# Fitting a nanobody to DNA polymerase III subunit theta

The site on Thorsellia DNA polymerase III subunit theta poses a chemical problem: its helices mix greasy and aromatic side chains with hydroxyls and charges. A binder must cover the former without stranding the latter away from water. All structures and binding effects here are computed, not measured.

Target: MKTEHNLAKLDTIAQQKLQVDMAASSVAYHEKYQQFVNLAEVSRNQPPELQSYFMERLDYYRQLSQTIGVLESIED

Starting nanobody: QVQLVESGGGLVQAGGSLRLSCAASGISISLSIVGWYRQAPGKERELVAGIAIDGRTIYYADSVKGRFTISRDNAKNTVYLQMNSLKPEDTAVYYCAAFNFSRAASFYWGQGTQVTVSS

The predicted pose of the binder on its target:
Amino acid sequence: MKTEHNLAKLDTIAQQKLQVDMAASSVAYHEKYQQFVNLAEVSRNQPPELQSYFMERLDYYRQLSQTIGVLESIED
Amino acid sequence: QVQLVESGGGLVQAGGSLRLSCAASGISISLSIVGWYRQAPGKERELVAGIAIDGRTIYYADSVKGRFTISRDNAKNTVYLQMNSLKPEDTAVYYCAAFNFSRAASFYWGQGTQVTVSS
């Protein structure tokens, strides 16, 4: 028998980390543009073993967001 | 306008190699979480390789681990998938996808490139 909860256990830790990375980047993006985001809820939705990783990546994206509006991309 | 263009697909014998490229315009790959997905006929699209913005996390599906390598060249704004030891089971349309931080944290998709592995 398979449930929705068992399907979540099939993801590798690395795949889970990429999903956590995306969530953290979304939070930082919303913060940059002063859009509401419930950080506690987003953090709670991440795998428990990746909570510290989420906070590390959030800090990274918060720092990155401070440079994006100043840097004009020459590649595009 | 954002565009991702895959290339490098084709027909190859089992055991052979191909290198897929994904050239981006309108977004910076250096500000993207990037992945390669594939979809075989009648199957769901699956993530085969992914890499975080700063390379902190790299993912490979078990079916390709040790055979495929994701990489990127930020100066060329291009992402690569080196595919070695190809098997008929790797036959699929391969799609590049980017989750770009600076463009509303949105996914962008390429049009796909066909990889066919014979025998």

Numbering runs sequentially along each chain, not by an antibody scheme. Every swap is made in the binder's current lead, initially the starting nanobody.

## Mutant 1

Do I to M at position 27 and F to Q at position 99 leave binding better or worse?

Result: Far better, by prediction; both swaps are kept. In CDR3, Q99 preserves the ring's contact with target M22 and adds hydrogen bonds to that residue's backbone and to S25, plausibly suiting this partly polar patch. Position 27 in CDR1 has no steady contact either way. Binder Y59 gains a hydrogen bond to target D21, while binder R56 loses its salt bridge to target E56.

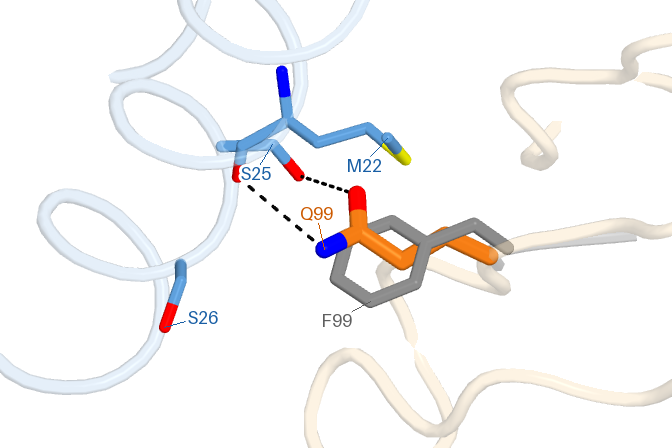
F to Q at position 99, old side chain gray and new orange, with target M22, S25 and S26 in blue. The close-ups each come from a single predicted structure, whose polar contacts are dashed; the text counts only contacts that most of the models share.

## Mutant 2

How does F to R at position 101 fare against the current lead?

Result: It is predicted to fare far worse and is dropped. F101 in CDR3 nestles among target S25, A28, Y29, Y61, L64, S65 and I68. The mutant cannot be placed reliably, so arginine's contacts are unknown.

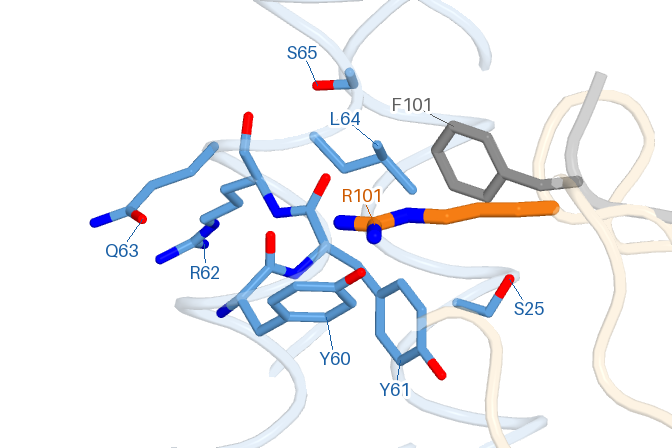
F to R at position 101, overlaid on the earlier pose, with target S25, Y61, L64 and S65.

## Mutant 3

Could A to P at position 105 and F to L at position 107 weaken the interaction?

Result: Unlikely; they are expected to strengthen it, and both are kept. In CDR3, A105 meets only target S26, whereas proline also reaches Y29 and H30 and may stiffen the loop. L107 retains the contact with target M22. Neither swap can be credited alone.

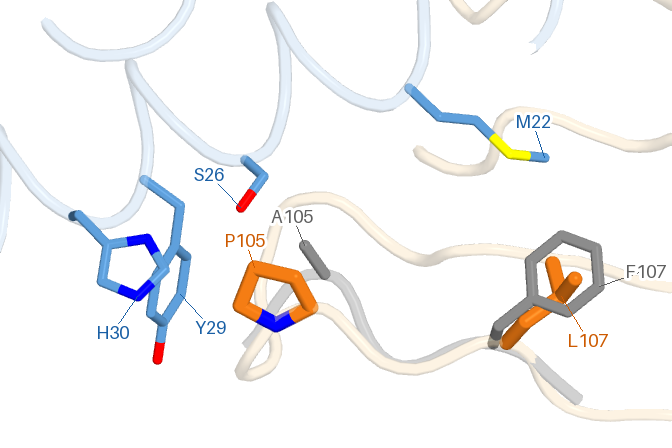
A to P at position 105 and F to L at position 107, with target M22, S26, Y29 and H30.

## Mutant 4

With L to N at position 31 and L to F at position 107, does the binder hold on more tightly?

Result: Seemingly not; its predicted grip loosens greatly, and the lead stands. L31 in CDR1 grazes target I68, and binder L107 rests against target M22. The mutant's placement is too uncertain to explain the loss.

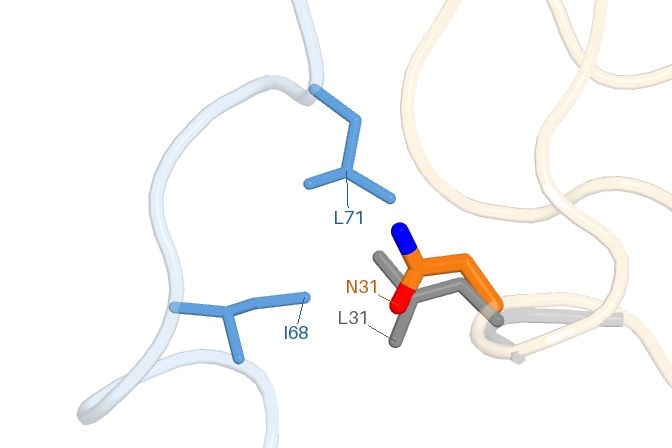
L to N at position 31, overlaid on the earlier pose, with target I68 and L71.

## Mutant 5

Would a mutant with Q to H at position 99 outcompete the current lead?

Result: No, it is predicted to lose, so glutamine stays. Histidine touches target M22 and hydrogen-bonds to target S25, but lacks glutamine's bond to the M22 backbone, which may be the more valuable one.

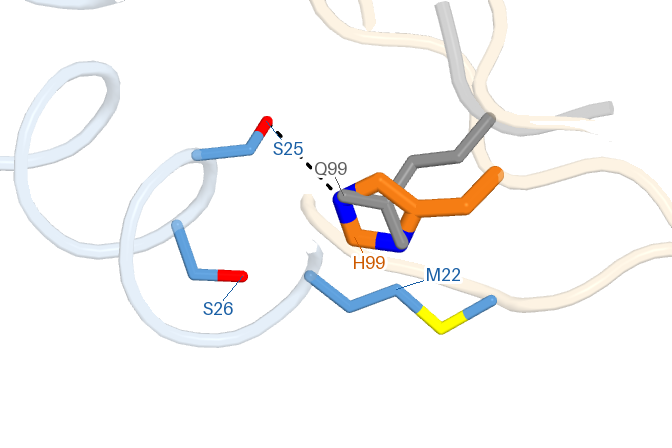
Q to H at position 99, with target M22, S25 and S26.

## Mutant 6

Do M to Y at position 27 and D to L at position 54 leave binding better or worse?

Result: Far worse, as modelled; neither is kept. D54 in CDR2 forms a salt bridge with target R57 and a backbone hydrogen bond with target Y60. Uncharged leucine merely brushes target Y60 and L64, a likely cost. Y27 also loses methionine's faint contact with target I74.

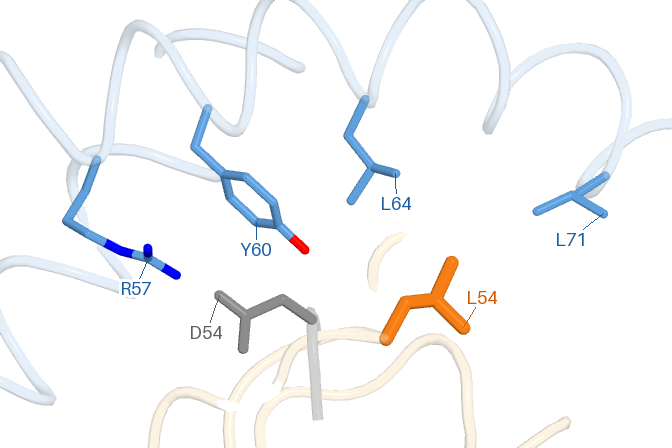
D to L at position 54, with target R57, Y60 and L64.

## Mutant 7

How do M to I at position 27 and S to T at position 28 fare?

Result: Predicted binding is about equal, and the lead is unchanged. Both CDR1 positions lose touch with target I74, suggesting that this contact matters little.

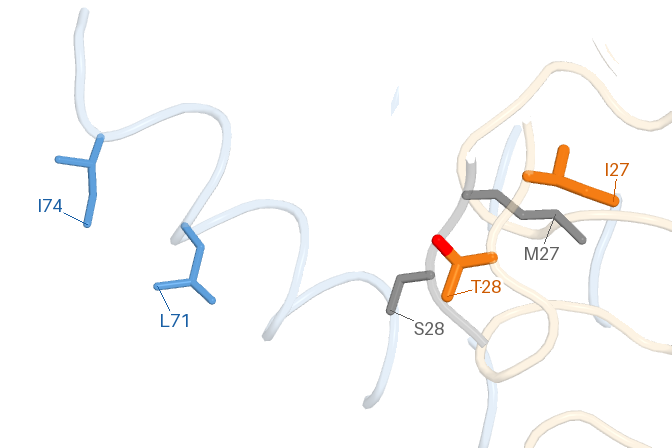
M to I at position 27 and S to T at position 28, with target L71 and I74.

## Mutant 8

Could S to G at position 28 and Y to R at position 59 weaken the interaction?

Result: Yes, a large weakening is predicted; both are dropped. Y59 in CDR2 lies across target A14, K17 and L18 and hydrogen-bonds to D21 and Y53. Arginine gives up target L18 and D21 and brings positive charge near K17, probably causing repulsion. G28 loses serine's contact with target I74.

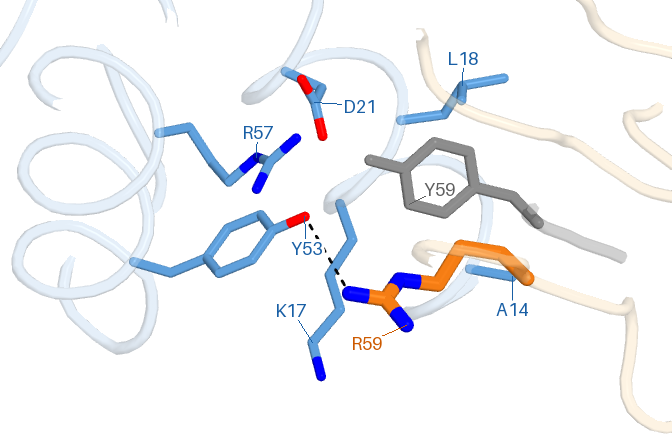
Y to R at position 59, with target K17, L18, D21 and Y53.

## Mutant 9

With G to R at position 50 and F to I at position 101, does the binder hold on more tightly?

Result: Seemingly not; its modelled grip is far looser, and the lead stands. G50 in CDR2 skims target L18, whereas the much bulkier arginine meets target M22. The binder shifts, and I101 makes no lasting contact. Either swap could be responsible.

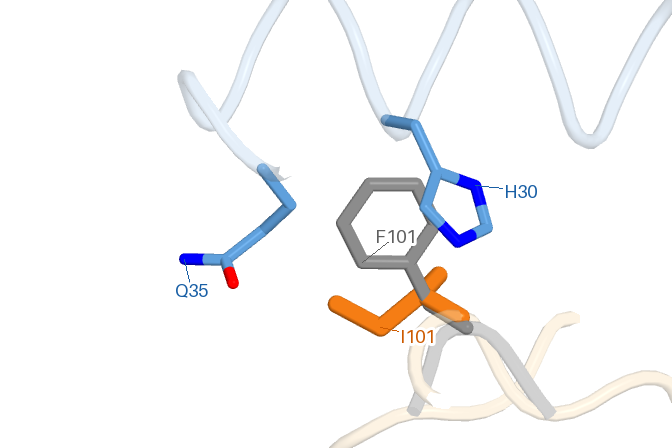
F to I at position 101, the old binder overlaid on the new pose, with target H30 and Q35.

## Mutant 10

Would a mutant with S to P at position 102 outcompete the current lead?

Result: No, it is predicted to lose heavily, so serine stays. S102 only grazes target Y29 and I68, and proline still grazes Y29. However, binder A104 loses its backbone hydrogen bond to target Y29, suggesting that proline distorts CDR3 here.

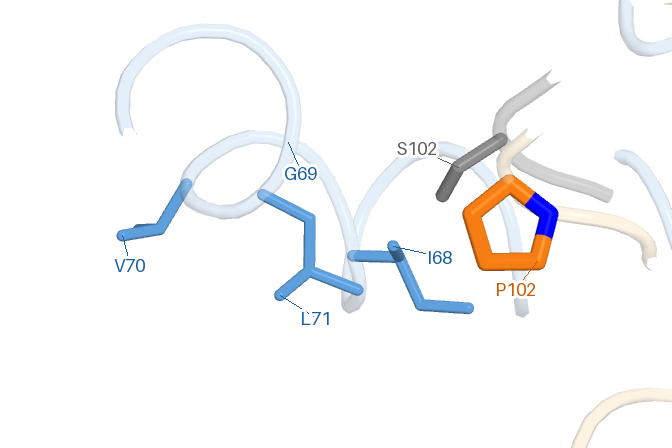
S to P at position 102, with target I68, G69, V70 and L71.

## Mutant 11

Do I to D at position 33 and L to M at position 107 leave binding better or worse?

Result: Far worse, by prediction; neither is kept. I33 in CDR1 sits against target L18, D21 and M22, and binder L107 also meets M22. Burying a carboxylate beside target D21 could be costly, but no dependable pose is available to check this.

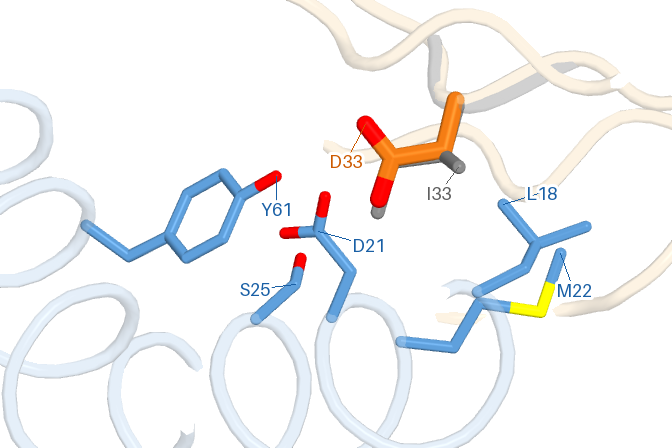
I to D at position 33, overlaid on the earlier pose, with target L18, D21 and M22.

## Mutant 12

How does D to W at position 54 fare?

Result: It is predicted to fare far worse and is dropped. Tryptophan leans on target L64 but forfeits aspartate's bonds to target R57 and Y60. Greasy contact and new hydrogen bonds elsewhere apparently cannot compensate.

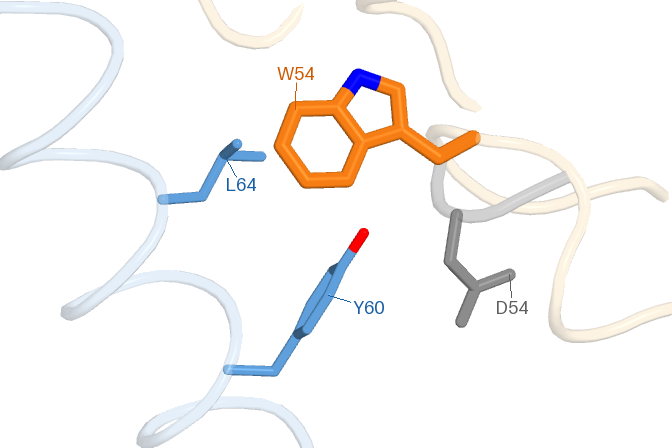
D to W at position 54, the old binder overlaid on the new pose, with target Y60 and L64.

## Mutant 13

Could M to I at position 27 and Q to F at position 99 weaken the interaction?

Result: Yes, the computed weakening is large, and the lead stands. Phenylalanine still touches target M22, but its ring cannot replace the hydrogen bond, and the binder shifts. I27 leaves target I74, as it does harmlessly in mutant 7, so position 99 is the likelier cause.

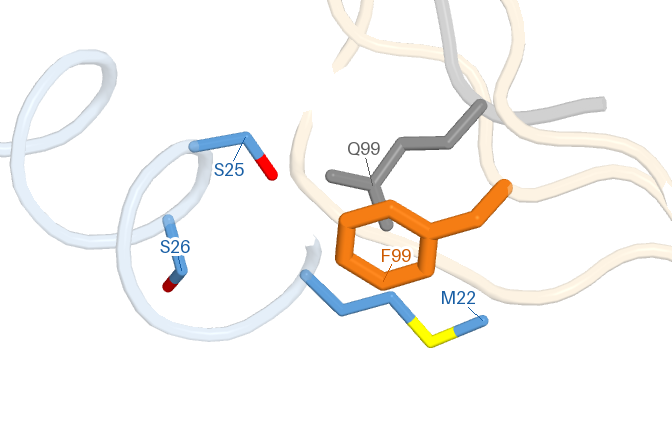
Q to F at position 99, with target M22, S25 and S26.

## Mutant 14

With F to I at position 101 alone, does the binder hold on more tightly?

Result: Seemingly not; its predicted grip loosens sharply, and the swap is dropped. Isoleucine retains target Y61 and L64 but loses S25, A28, S65 and I68. It appears too short to span this pocket.

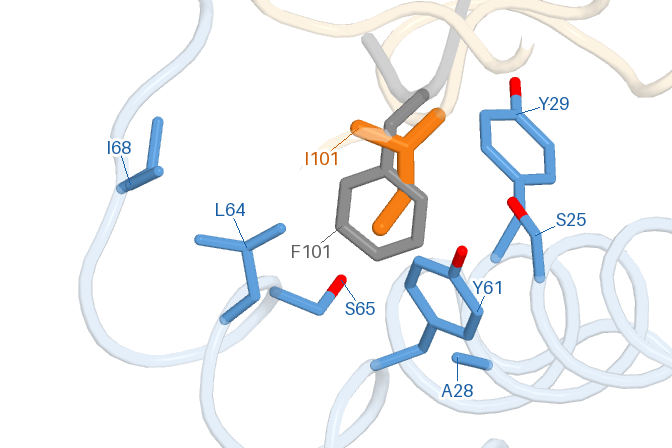
F to I at position 101, with target S25, A28, Y61, L64 and I68.

## Mutant 15

Would a mutant with D to Y at position 54 and S to L at position 102 outcompete the current lead?

Result: No, it is expected to lose by far; neither swap is kept. L102 settles against target I68 and E72, and binder Y54 still touches target Y60. The salt bridge to target R57 disappears again, plausibly contributing to the loss.

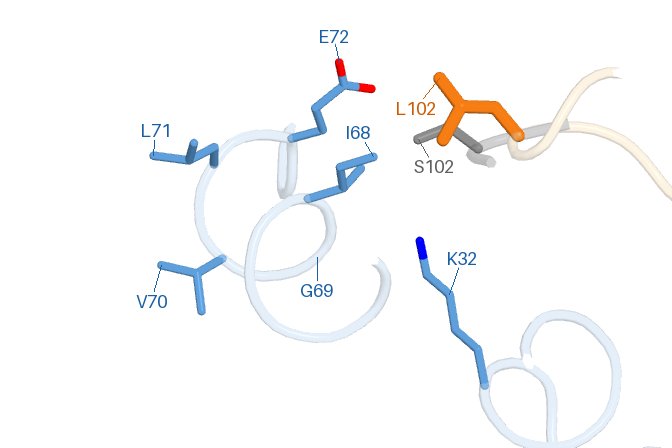
S to L at position 102, with target K32, I68 and E72.

## Mutant 16

Does I to F at position 33 leave binding better or worse?

Result: Far worse, as modelled, so isoleucine stays. Phenylalanine keeps target L18 and M22 but loses D21. The binder shifts, and its framework residue L47 leaves target A14 and L18, suggesting that the ring is too bulky.

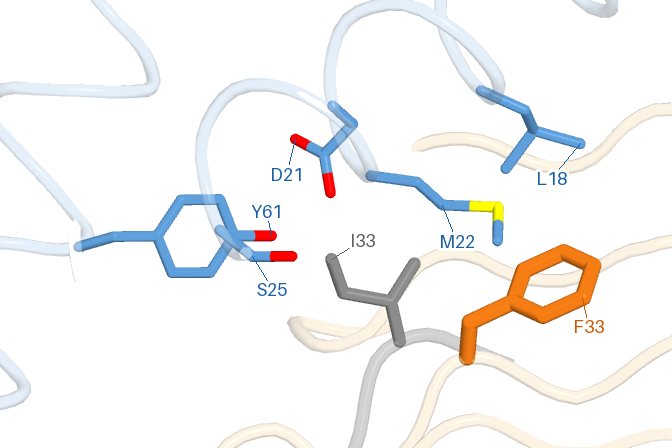
I to F at position 33, with target L18, D21 and M22.

## Mutant 17

How does F to R at position 101 fare in the current lead?

Result: It is predicted to fare better and is kept. Arginine gives up target Y61 and L64 but lies along S25, A28, Y29 and I68, hydrogen-bonding to S65 and the A28 backbone. Its long chain and polar tip seem to suit this mixed pocket. Mutant 2, with the opposite outcome, differs only in lacking binder P105 and L107, which may help the loop accommodate arginine.

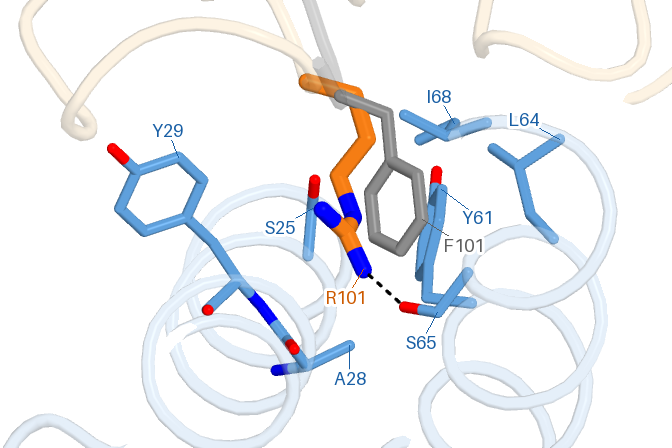
F to R at position 101, with target S25, A28, Y29, S65 and I68.

## Mutant 18

Could N to S at position 100 and A to S at position 104 weaken the interaction?

Result: Yes, weaker binding is predicted; both are dropped. Position 100 makes no steady contact either way. S104 keeps the backbone hydrogen bond to target Y29 but loses alanine's snug fit against it, and binder R101 leaves target I68. Either loss may contribute.

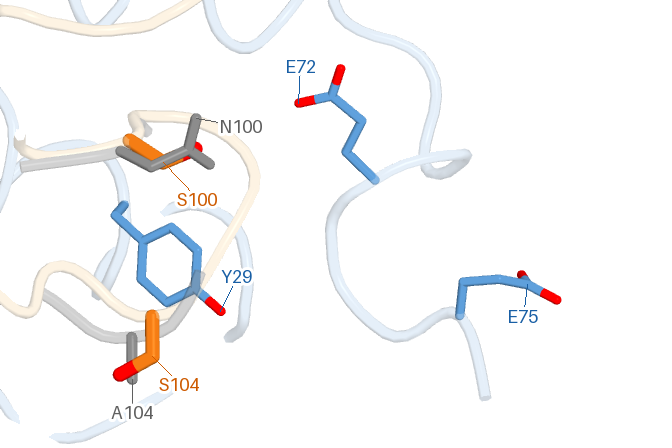
N to S at position 100 and A to S at position 104, with target Y29, E72 and E75.

## What this target wants

The best design is mutant 17, predicted to bind far better than the start, with a confidently modelled interface. It carries the new residues M27, Q99, R101, P105 and L107.

Final nanobody: QVQLVESGGGLVQAGGSLRLSCAASGMSISLSIVGWYRQAPGKERELVAGIAIDGRTIYYADSVKGRFTISRDNAKNTVYLQMNSLKPEDTAVYYCAAQNRSRAPSLYWGQGTQVTVSS

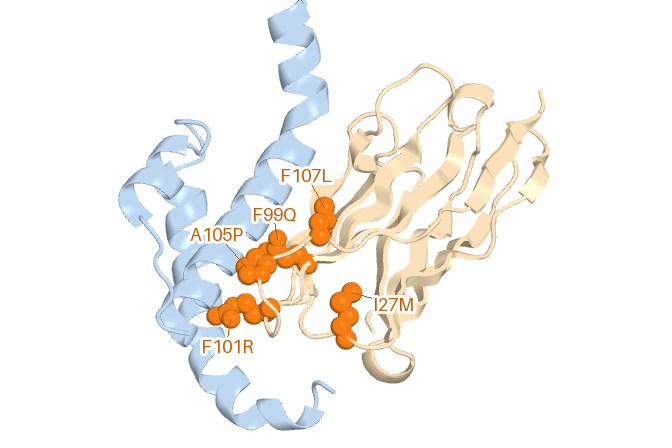
The final complex, target pale blue and binder pale orange, with side chains that differ from the start as orange spheres.

The predictions favor nonpolar contact paired with well-placed polar bonds. Binder I33, L47 and Y59 cover target L18, with Y59 also bonding to target D21 and Y53. Binder I53 covers target Y61 and L64, while aspartate at position 54 pairs with target R57.

In CDR3, they favor glutamine at 99 for the target's M22 backbone, and alanine at 104 and proline at 105 against target Y29. Position 101 appears to need reach: phenylalanine serves, and arginine is preferred once binder P105 and L107 are present.

They argue against greasy or aromatic replacements at 54, phenylalanine at 33, histidine at 99, isoleucine at 101 and proline at 102. Charge at 33 or 59 and phenylalanine at 99 also look unfavorable, though that evidence comes from paired swaps.